Engineer: A phenylalanine sits on a strand in this site, just ahead of two prolines and a glycine. The target is a bacterial MoaD family protein, and the design is a 91-residue minibinder.

The target sequence is: MVSVRFYSLLRLMLGREVVELPWEAGETVRSLVQRAEQAVGSPLSRKLLDGDGVLHTGTIILVNRRNIHHLEGLETPIRDGDTVALFPPGAGG

The starting binder is: SKEDLRKAAELSNAFIQGLMKAEIEVFERVVAENPGDQAEITRKITRNHGLFVESVSKGDVASAAFRSGKISLDEYDAELDKILAEFKAAS

Backbone model:
């Protein structure tokens, strides 16, 4: 299982703190965000990514408390048991 | 040095954990203090989220200064403590 945790404005918008998803081989941060979006039925990708699929300025994504900026970005591999934290950009960026 | 890089990584991790804990505490306090007032909750969480994002950005600047040799490991540690304390005071 992989935990996707929602913080700040995402937690408020969704009314939930976490979704648990079965881990899938070849999972990345990008694919996990898409699967979490479908599981919660809300437009997470639009909140976190721009139209070119790049993180909005101010979006913070952590894999096991490490910022993906210091890893492989959206292509960072996700392993079984990982916790992913999502912080959206602030209002007005 | 290699030991300094390892220690810097530990400091960064502790700093992020401290910011996350403080953000959760503010979120829960704001919700508890404003029952049924979604406009006020949204306004306060939006303000605090801006402070959180700014604090993470300041930590990244401090990390870059440490990696480039502009500040020592001890100065990096002190800067992270300052940023965290400032976030808590402002939030």
């Amino acid at each position: 299982m992989v935990s996707v945790r929602f913080y700040s404005l995402l937690r408020l918008m969704l009314g939930r703190e976490v979704v648990e998803l079965p881990w899938e081989a070849g999972e990345t941060v990008r694919s996990l965000v898409q699967r979490a979006e479908q599981a919660v039925g809300s437009p997470l990708s639009r909140k976190l990514l721009d139209g070119d699929g790049v993180l909005h300025t101010g979006t913070i994504i952590l894999v096991n408390r490490r910022n993906i900026h210091h890893l492989e970005g959206l292509e960072t591999p996700i392993r079984d048991g990982d916790t992913v934290a999502l912080f959206p950009p602030g209002a007005g960026g | 040095s290699k030991e300094d890089l390892r220690k810097a990584a530990e400091l960064s991790n502790a700093f992020i954990q401290g910011l996350m804990k403080a953000e959760i505490e503010v979120f829960e306090r704001v919700v508890a203090e404003n029952p049924g007032d979604q406009a006020e909750i949204t306004r306060k969480i939006t303000r605090n989220h801006g402070l959180f994002v700014e604090s993470v950005s300041k930590g990244d600047v401090a990390s870059a200064a440490f990696r480039s040799g502009k500040i020592s490991l001890d100065e990096y540690d002190a800067e992270l403590d300052k940023i965290l304390a400032e976030f808590k005071a402002a939030s």

Analyst: Every structure and every shift in binding here is a computed prediction, unconfirmed by measurement. Each variant is built on and compared with the reference, meaning the best design so far.

Engineer: Take methionine 20 to phenylalanine, isoleucine 24 to valine and histidine 49 to valine. Met20 touches target Tyr7, Leu62 and Phe87, Ile24 touches Tyr7, and His49 hydrogen-bonds to target Ser8 and the Pro88 backbone. Does this weaken or strengthen the association?

Analyst: It is predicted to weaken it greatly. No reliable pose emerges, and the loss cannot be assigned to any one replacement.

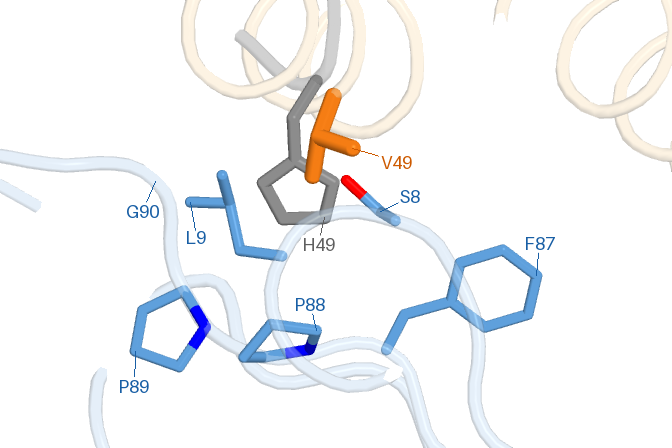
Histidine 49 to valine, overlaid on the earlier pose near target Ser8, Phe87 and Pro88, with the old side chain gray, the new one orange and target residues blue. In every panel, a dashed line is a polar contact in that particular model; the text counts only contacts that most of the models share.

Engineer: Binder Phe52 rests against target Ile60 and Phe87. Does phenylalanine 52 to aspartate retain, exceed or fall short of the reference's binding?

Analyst: It falls short in the prediction, and its placement is uncertain. A charge probably suits that hydrophobic patch poorly.

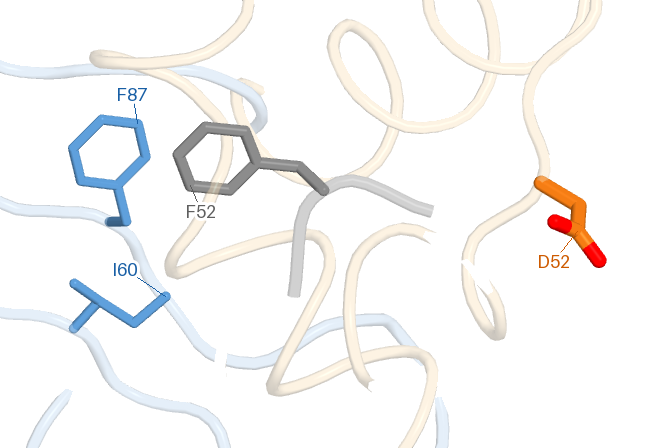
Phenylalanine 52 to aspartate, overlaid on the earlier pose beside target Ile60 and Phe87.

Engineer: Binder Thr42 only grazes target Leu12. Would threonine 42 to tryptophan make a stronger or weaker binder?

Analyst: Neither, as modelled, so the reference stays. The ring reaches target Leu9, Leu12 and Met13, but that extra contact brings no evident benefit.

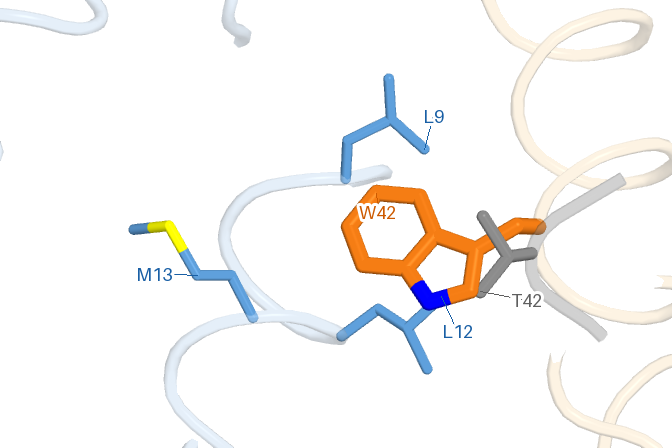
Threonine 42 to tryptophan, with target Leu9, Leu12 and Met13.

Engineer: Binder Glu23 hydrogen-bonds to the target's Ser8 backbone, and Asp60 brushes target His70. Do glutamate 23 to glycine and aspartate 60 to asparagine together weaken or strengthen the association?

Analyst: They are predicted to do neither and are not kept. Gly23 makes no lasting contact and Asn60 still brushes His70, so the backbone bond seems dispensable here.

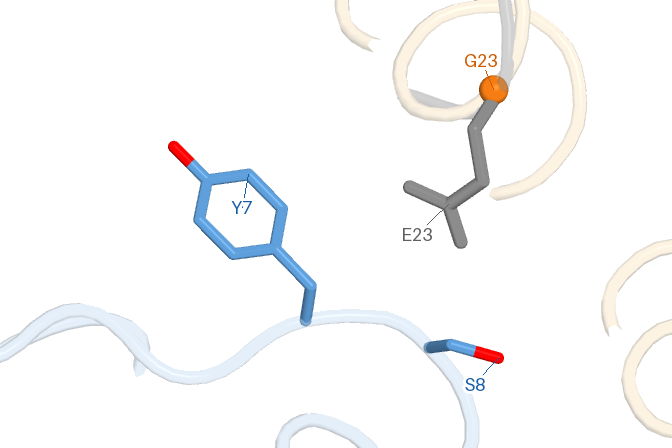
Glutamate 23 to glycine, with target Tyr7 and Ser8.

Engineer: Besides its hydrogen bonds, binder His49 lies against target Ser8, Phe87 and Pro88. How does histidine 49 to glutamine compare with the reference's binding?

Analyst: It far exceeds it in the prediction and becomes the reference. Gln49 keeps the Pro88 backbone bond and touches target Ser8, Phe87 and Gly90. A flexible amide may fit this loop better. Elsewhere, binder Asn13 gains contact with target Arg65.

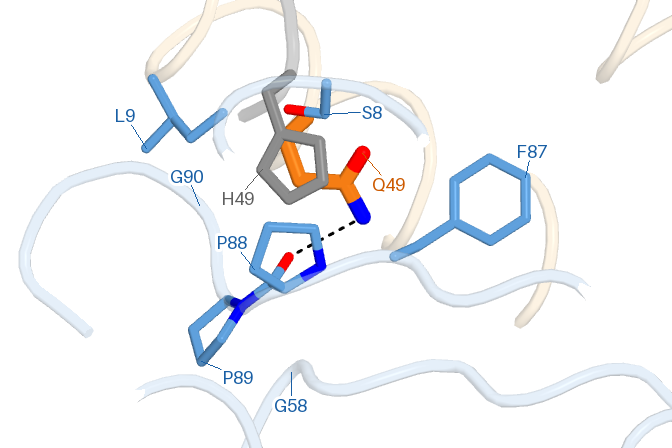
Histidine 49 to glutamine, with target Ser8, Phe87, Pro88 and Gly90.

Engineer: That Asn13 also hydrogen-bonds to target Arg65. Would asparagine 13 to aspartate give a stronger or weaker binder?

Analyst: Stronger, by prediction, and it is carried forward. Asp13 forms a salt bridge with Arg65, so the likely gain is a complementary charge with little change in shape.

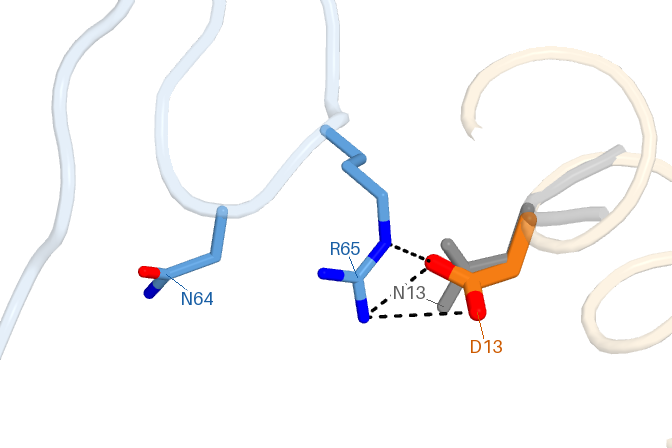
Asparagine 13 to aspartate, with target Asn64 and Arg65.

Engineer: Binder Gln49 now bonds to target Ser8 and the Pro88 backbone, and touches Phe87 and Gly90. Does glutamine 49 to histidine weaken or strengthen the association?

Analyst: It greatly weakens the computed association. Histidine keeps the Pro88 bond but loses the Ser8 bond and the Phe87 and Gly90 contacts, again suggesting that glutamine fits these surroundings better.

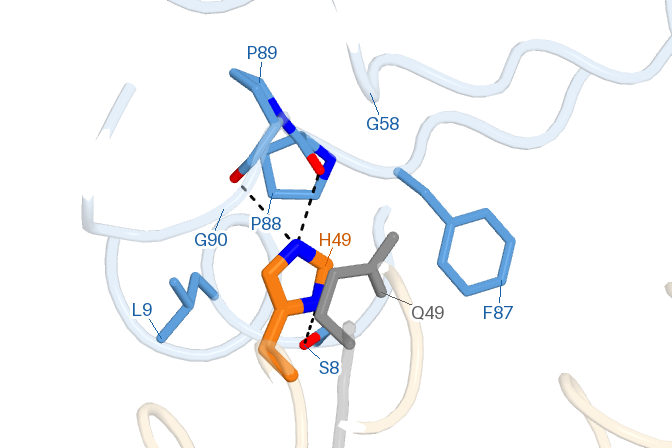
Glutamine 49 to histidine, with target Ser8, Phe87, Pro88 and Gly90.

Engineer: Binder Phe27 covers target Ser8, Arg11 and Leu12. Does phenylalanine 27 to alanine match, exceed or fall short of the reference?

Analyst: Its predicted binding falls far short. Ala27 has no stable contact, binder Glu28 loses its salt bridge to target Arg11, and binder Ile41 leaves Leu12. The ring's bulk probably supports this whole patch.

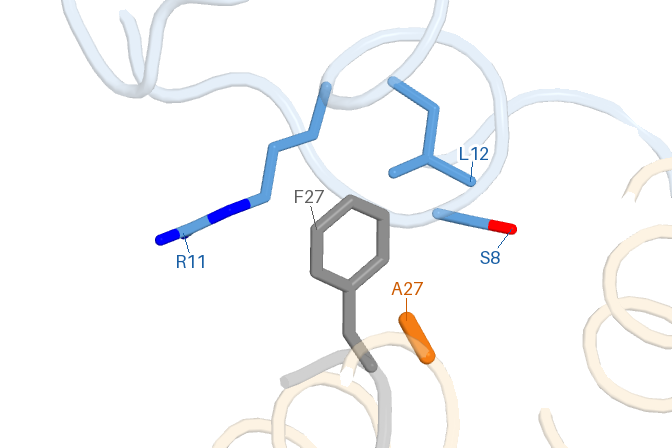
Phenylalanine 27 to alanine, with target Ser8, Arg11 and Leu12.

Engineer: Consider glutamate 28 to aspartate, phenylalanine 52 to asparagine and aspartate 60 to proline. The old residues respectively pair with target Arg11, cover Ile60 and Phe87, and hydrogen-bond to His70. Stronger or weaker?

Analyst: Much weaker in the prediction, with no dependable pose. Lost hydrophobic contact or a proline disturbing the second helix could each contribute.

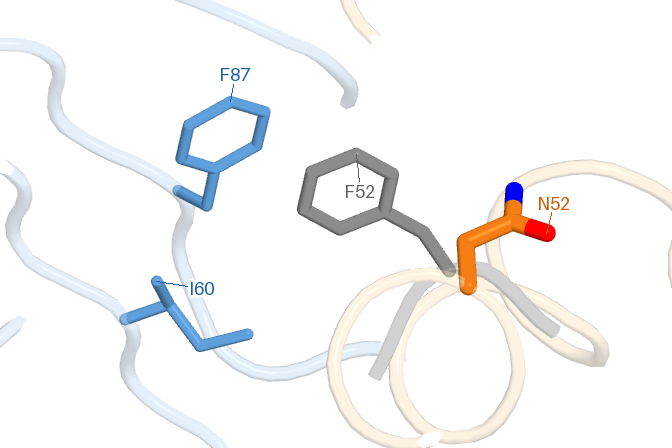
Phenylalanine 52 to asparagine, overlaid on the earlier pose beside target Ile60 and Phe87.

Engineer: Does phenylalanine 27 to histidine, at the contact with target Ser8, Arg11 and Leu12, weaken or strengthen the association?

Analyst: It weakens it, as modelled. His27 touches the same residues, but binder Glu28 loses its bridge to Arg11. A smaller, more polar ring may support this arrangement less well.

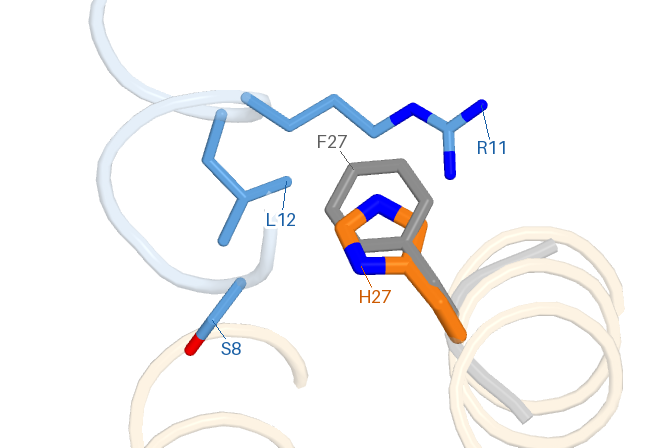
Phenylalanine 27 to histidine, with target Ser8, Arg11 and Leu12.

Engineer: Now glutamate 23 to tyrosine, glutamine 38 to tyrosine and isoleucine 45 to tryptophan. Glu23 contacts target Tyr7 and the Ser8 backbone, Gln38 grazes target Leu12, and Ile45 meets target Ser8 and Leu9. Is binding retained, raised or lowered?

Analyst: Greatly lowered, by prediction. Tyr23 and Trp45 both hydrogen-bond to Ser8, and Tyr38 rests on Leu12, but binder Phe27 and Glu28 lose target Arg11, and binder Met20 loses target Leu62. The combined bulk may displace existing contacts.

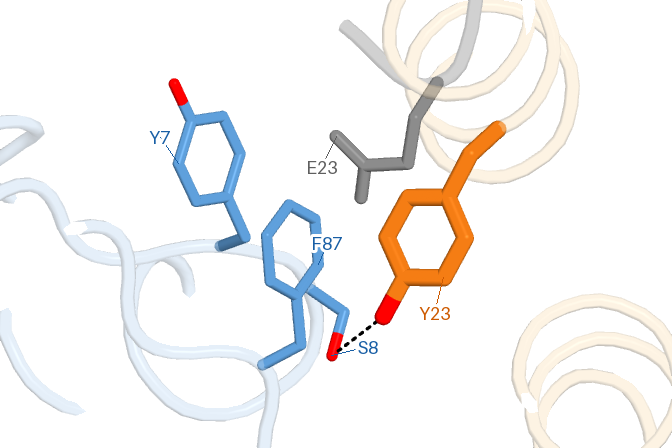
Glutamate 23 to tyrosine, with target Tyr7, Ser8 and Phe87.

Engineer: What about glutamate 23 to serine, glutamate 28 to aspartate and phenylalanine 52 to asparagine? Their target partners are Tyr7 and Ser8, then Arg11, then Ile60 and Phe87. Stronger or weaker?

Analyst: Much weaker, as computed. Ser23 has no steady partner, Asp28 and Asn52 scarcely reach the target, and binder Asp13 loses its salt bridge. Losing Phe52 is a plausible cause, given the aspartate result there, but this variant does not isolate it.

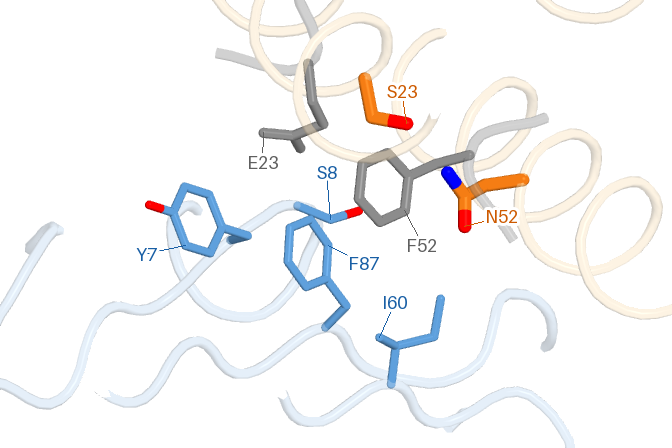
Glutamate 23 to serine and phenylalanine 52 to asparagine, with target Tyr7, Ser8, Ile60 and Phe87.

Engineer: Binder Met20 touches target Tyr7, Leu62, Arg65 and Phe87, while Glu28 pairs with target Arg11. Do methionine 20 to leucine and glutamate 28 to aspartate weaken or strengthen the association?

Analyst: They strengthen the predicted association, and both enter the reference. Leu20 sits against Tyr7, Leu62 and Phe87, Asp28 keeps the salt bridge, and binder Gln49 gains a bond to the target's Leu9 backbone. The less flexible leucine may suit that hydrophobic surface, though neither replacement can take sole credit.

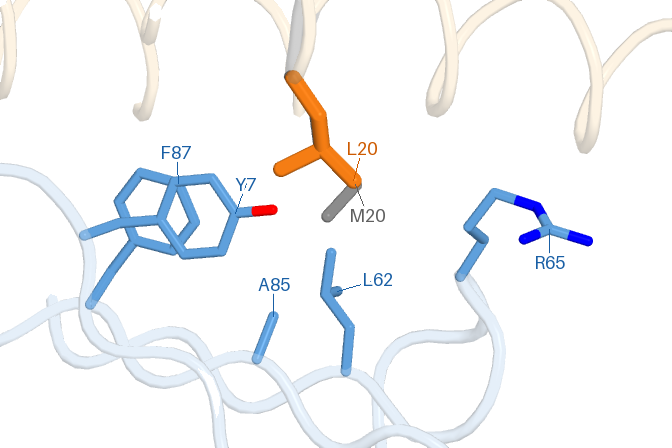
Methionine 20 to leucine, with target Tyr7, Leu62, Arg65 and Phe87.

Engineer: Take isoleucine 24 to serine, glutamine 49 to histidine and valine 56 to lysine. Ile24 touches target Tyr7, Gln49 bonds to target Ser8 and the Leu9, Pro88 and Pro89 backbones, and Val56 touches target Ile60. Does this retain, exceed or fall short of the reference's binding?

Analyst: It exceeds it in the prediction, and all three are kept. Ser24 and Lys56 hold the same partners. His49 bonds to Ser8 and touches target Leu9, Phe87, Pro88 and Gly90. Binder Asp13 trades target Arg65 for Arg66 and the Asn67 backbone, and binder Ala9 meets target His70. Since histidine alone fares badly earlier, its effect may depend on its surroundings, or the other replacements may outweigh it.

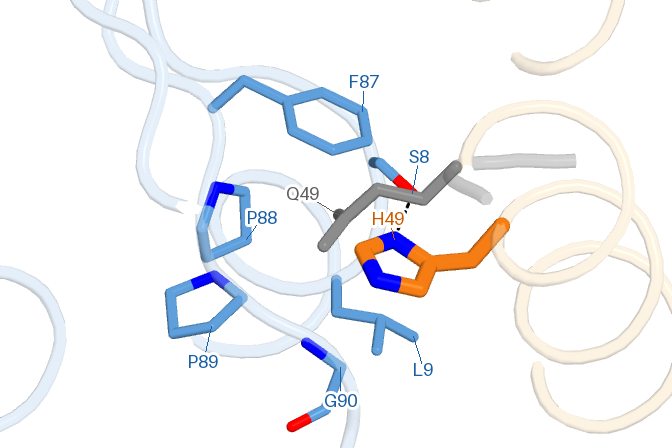
Glutamine 49 to histidine, with target Ser8, Leu9, Phe87, Pro88 and Gly90.

Engineer: Binder Ser12 skims target His70, and Lys56 lies on target Ile60. Would serine 12 to histidine with lysine 56 to tyrosine be stronger or weaker?

Analyst: Weaker, as modelled. His12 finds no stable contact, while Tyr56 adds target Leu62 and a bond to Asn67. Binder Asp13 regains Arg65 but loses its Asn67 and His70 bonds, and Ala9 leaves His70. That exchange may cost more than it returns.

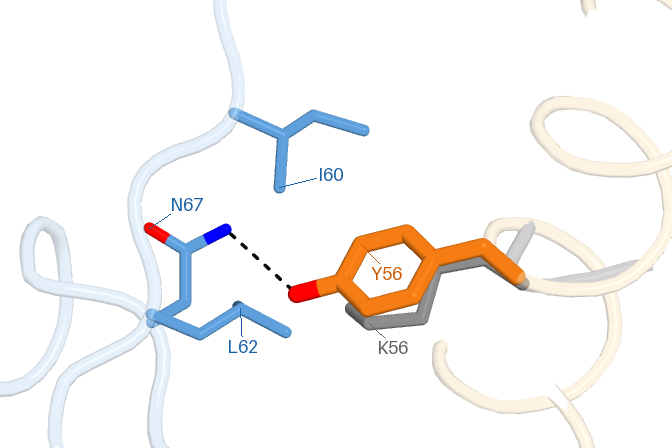
Lysine 56 to tyrosine, with the old binder overlaid on the new pose beside target Ile60, Leu62 and Asn67.

Engineer: Binder Asp28 pairs with target Arg11 but sits near the like charge of target Glu17. Does aspartate 28 to glutamine weaken or strengthen the association?

Analyst: Neither, by prediction, so Asp28 stays. Gln28 hardly reaches either residue, and binder Ser24 gains a hydrogen bond to Arg11. That bond and reduced repulsion may offset the lost bridge.

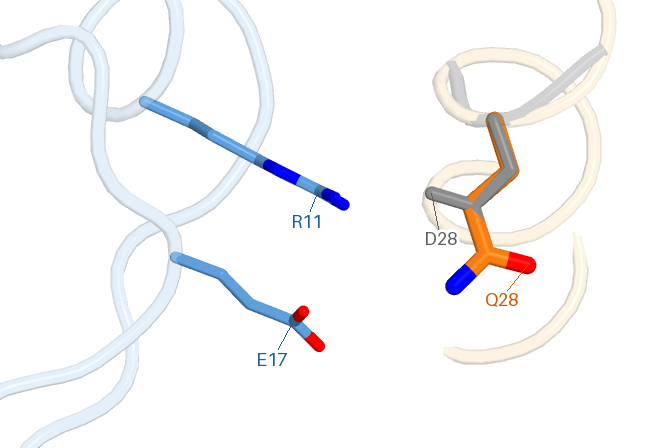
Aspartate 28 to glutamine, with target Arg11 and Glu17.

Engineer: Binder Ile45 now touches target Ser8 and Leu12. Does isoleucine 45 to valine retain, exceed or fall short of the reference's binding?

Analyst: It is expected to retain it, and the reference is unchanged. Valine keeps both contacts, so the extra carbon seems unnecessary.

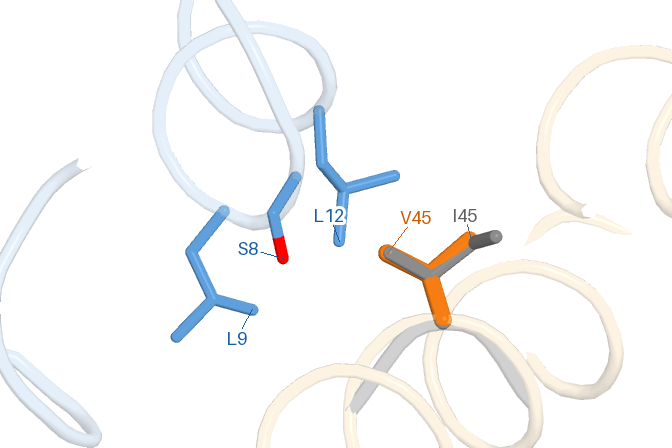
Isoleucine 45 to valine, with target Ser8, Leu9 and Leu12.

Engineer: Binder Phe27 still covers target Ser8, Arg11 and Leu12. On this reference, would phenylalanine 27 to histidine be stronger or weaker?

Analyst: Neither; predicted binding is comparable, and Phe27 stays. His27 keeps the same partners, as it does in the earlier variant, so those contacts do not explain why it is tolerated only here.

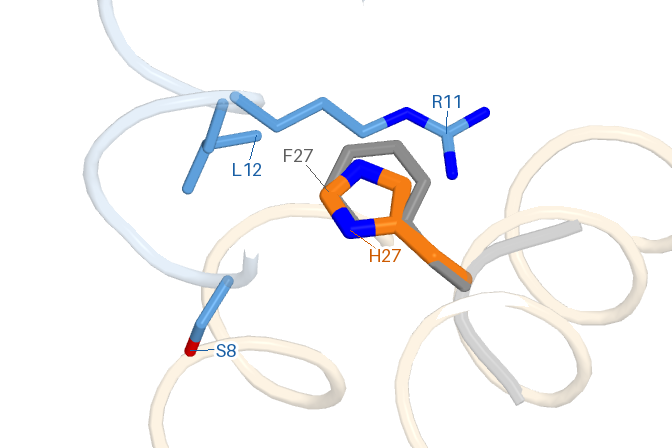
Phenylalanine 27 to histidine, with target Ser8, Arg11 and Leu12.

Engineer: Which design ranks best overall?

Analyst: The one carrying Asp13, Leu20, Ser24, Asp28 and Lys56, with His49 as at the start. Its predicted binding is far better than the starting design's, and its interface is modelled with confidence.

Its sequence is: SKEDLRKAAELSDAFIQGLLKAESEVFDRVVAENPGDQAEITRKITRNHGLFVESKSKGDVASAAFRSGKISLDEYDAELDKILAEFKAAS

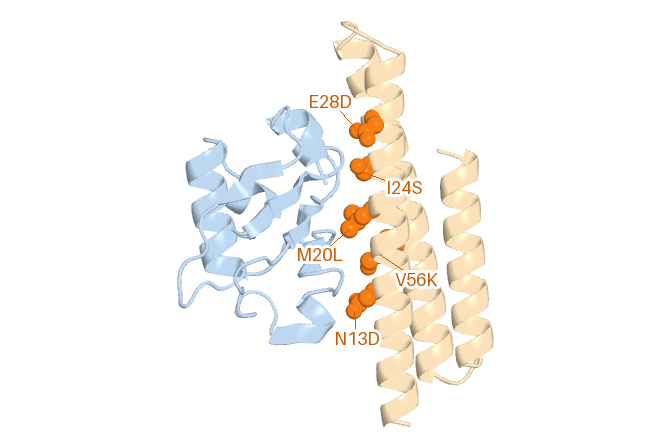
The final complex, with the target pale blue, the binder pale orange and side chains that differ from the start as orange spheres.

Engineer: So what does this target want from a binder?

Analyst: The predictions favor hydrophobic side chains over the target's strands, with binder Leu20 on Tyr7, Leu62 and Phe87, and binder Phe52 on Ile60 and Phe87. They favor a ring at binder position 27 against target Ser8, Arg11 and Leu12, most consistently phenylalanine. Position 49 suits a hydrogen-bonding side chain between target Ser8 and the Pro88 loop: glutamine wins the isolated comparisons, although the best design has histidine. Aspartate suits position 13, near the target's arginine-bearing loop.

There is latitude at binder positions 23, 28, 42 and 45, and added contact alone is no guarantee of improvement. The predictions argue against stripping the ring from position 27, putting a small polar or charged residue at 52, or crowding several large aromatics around target Ser8 and Leu12.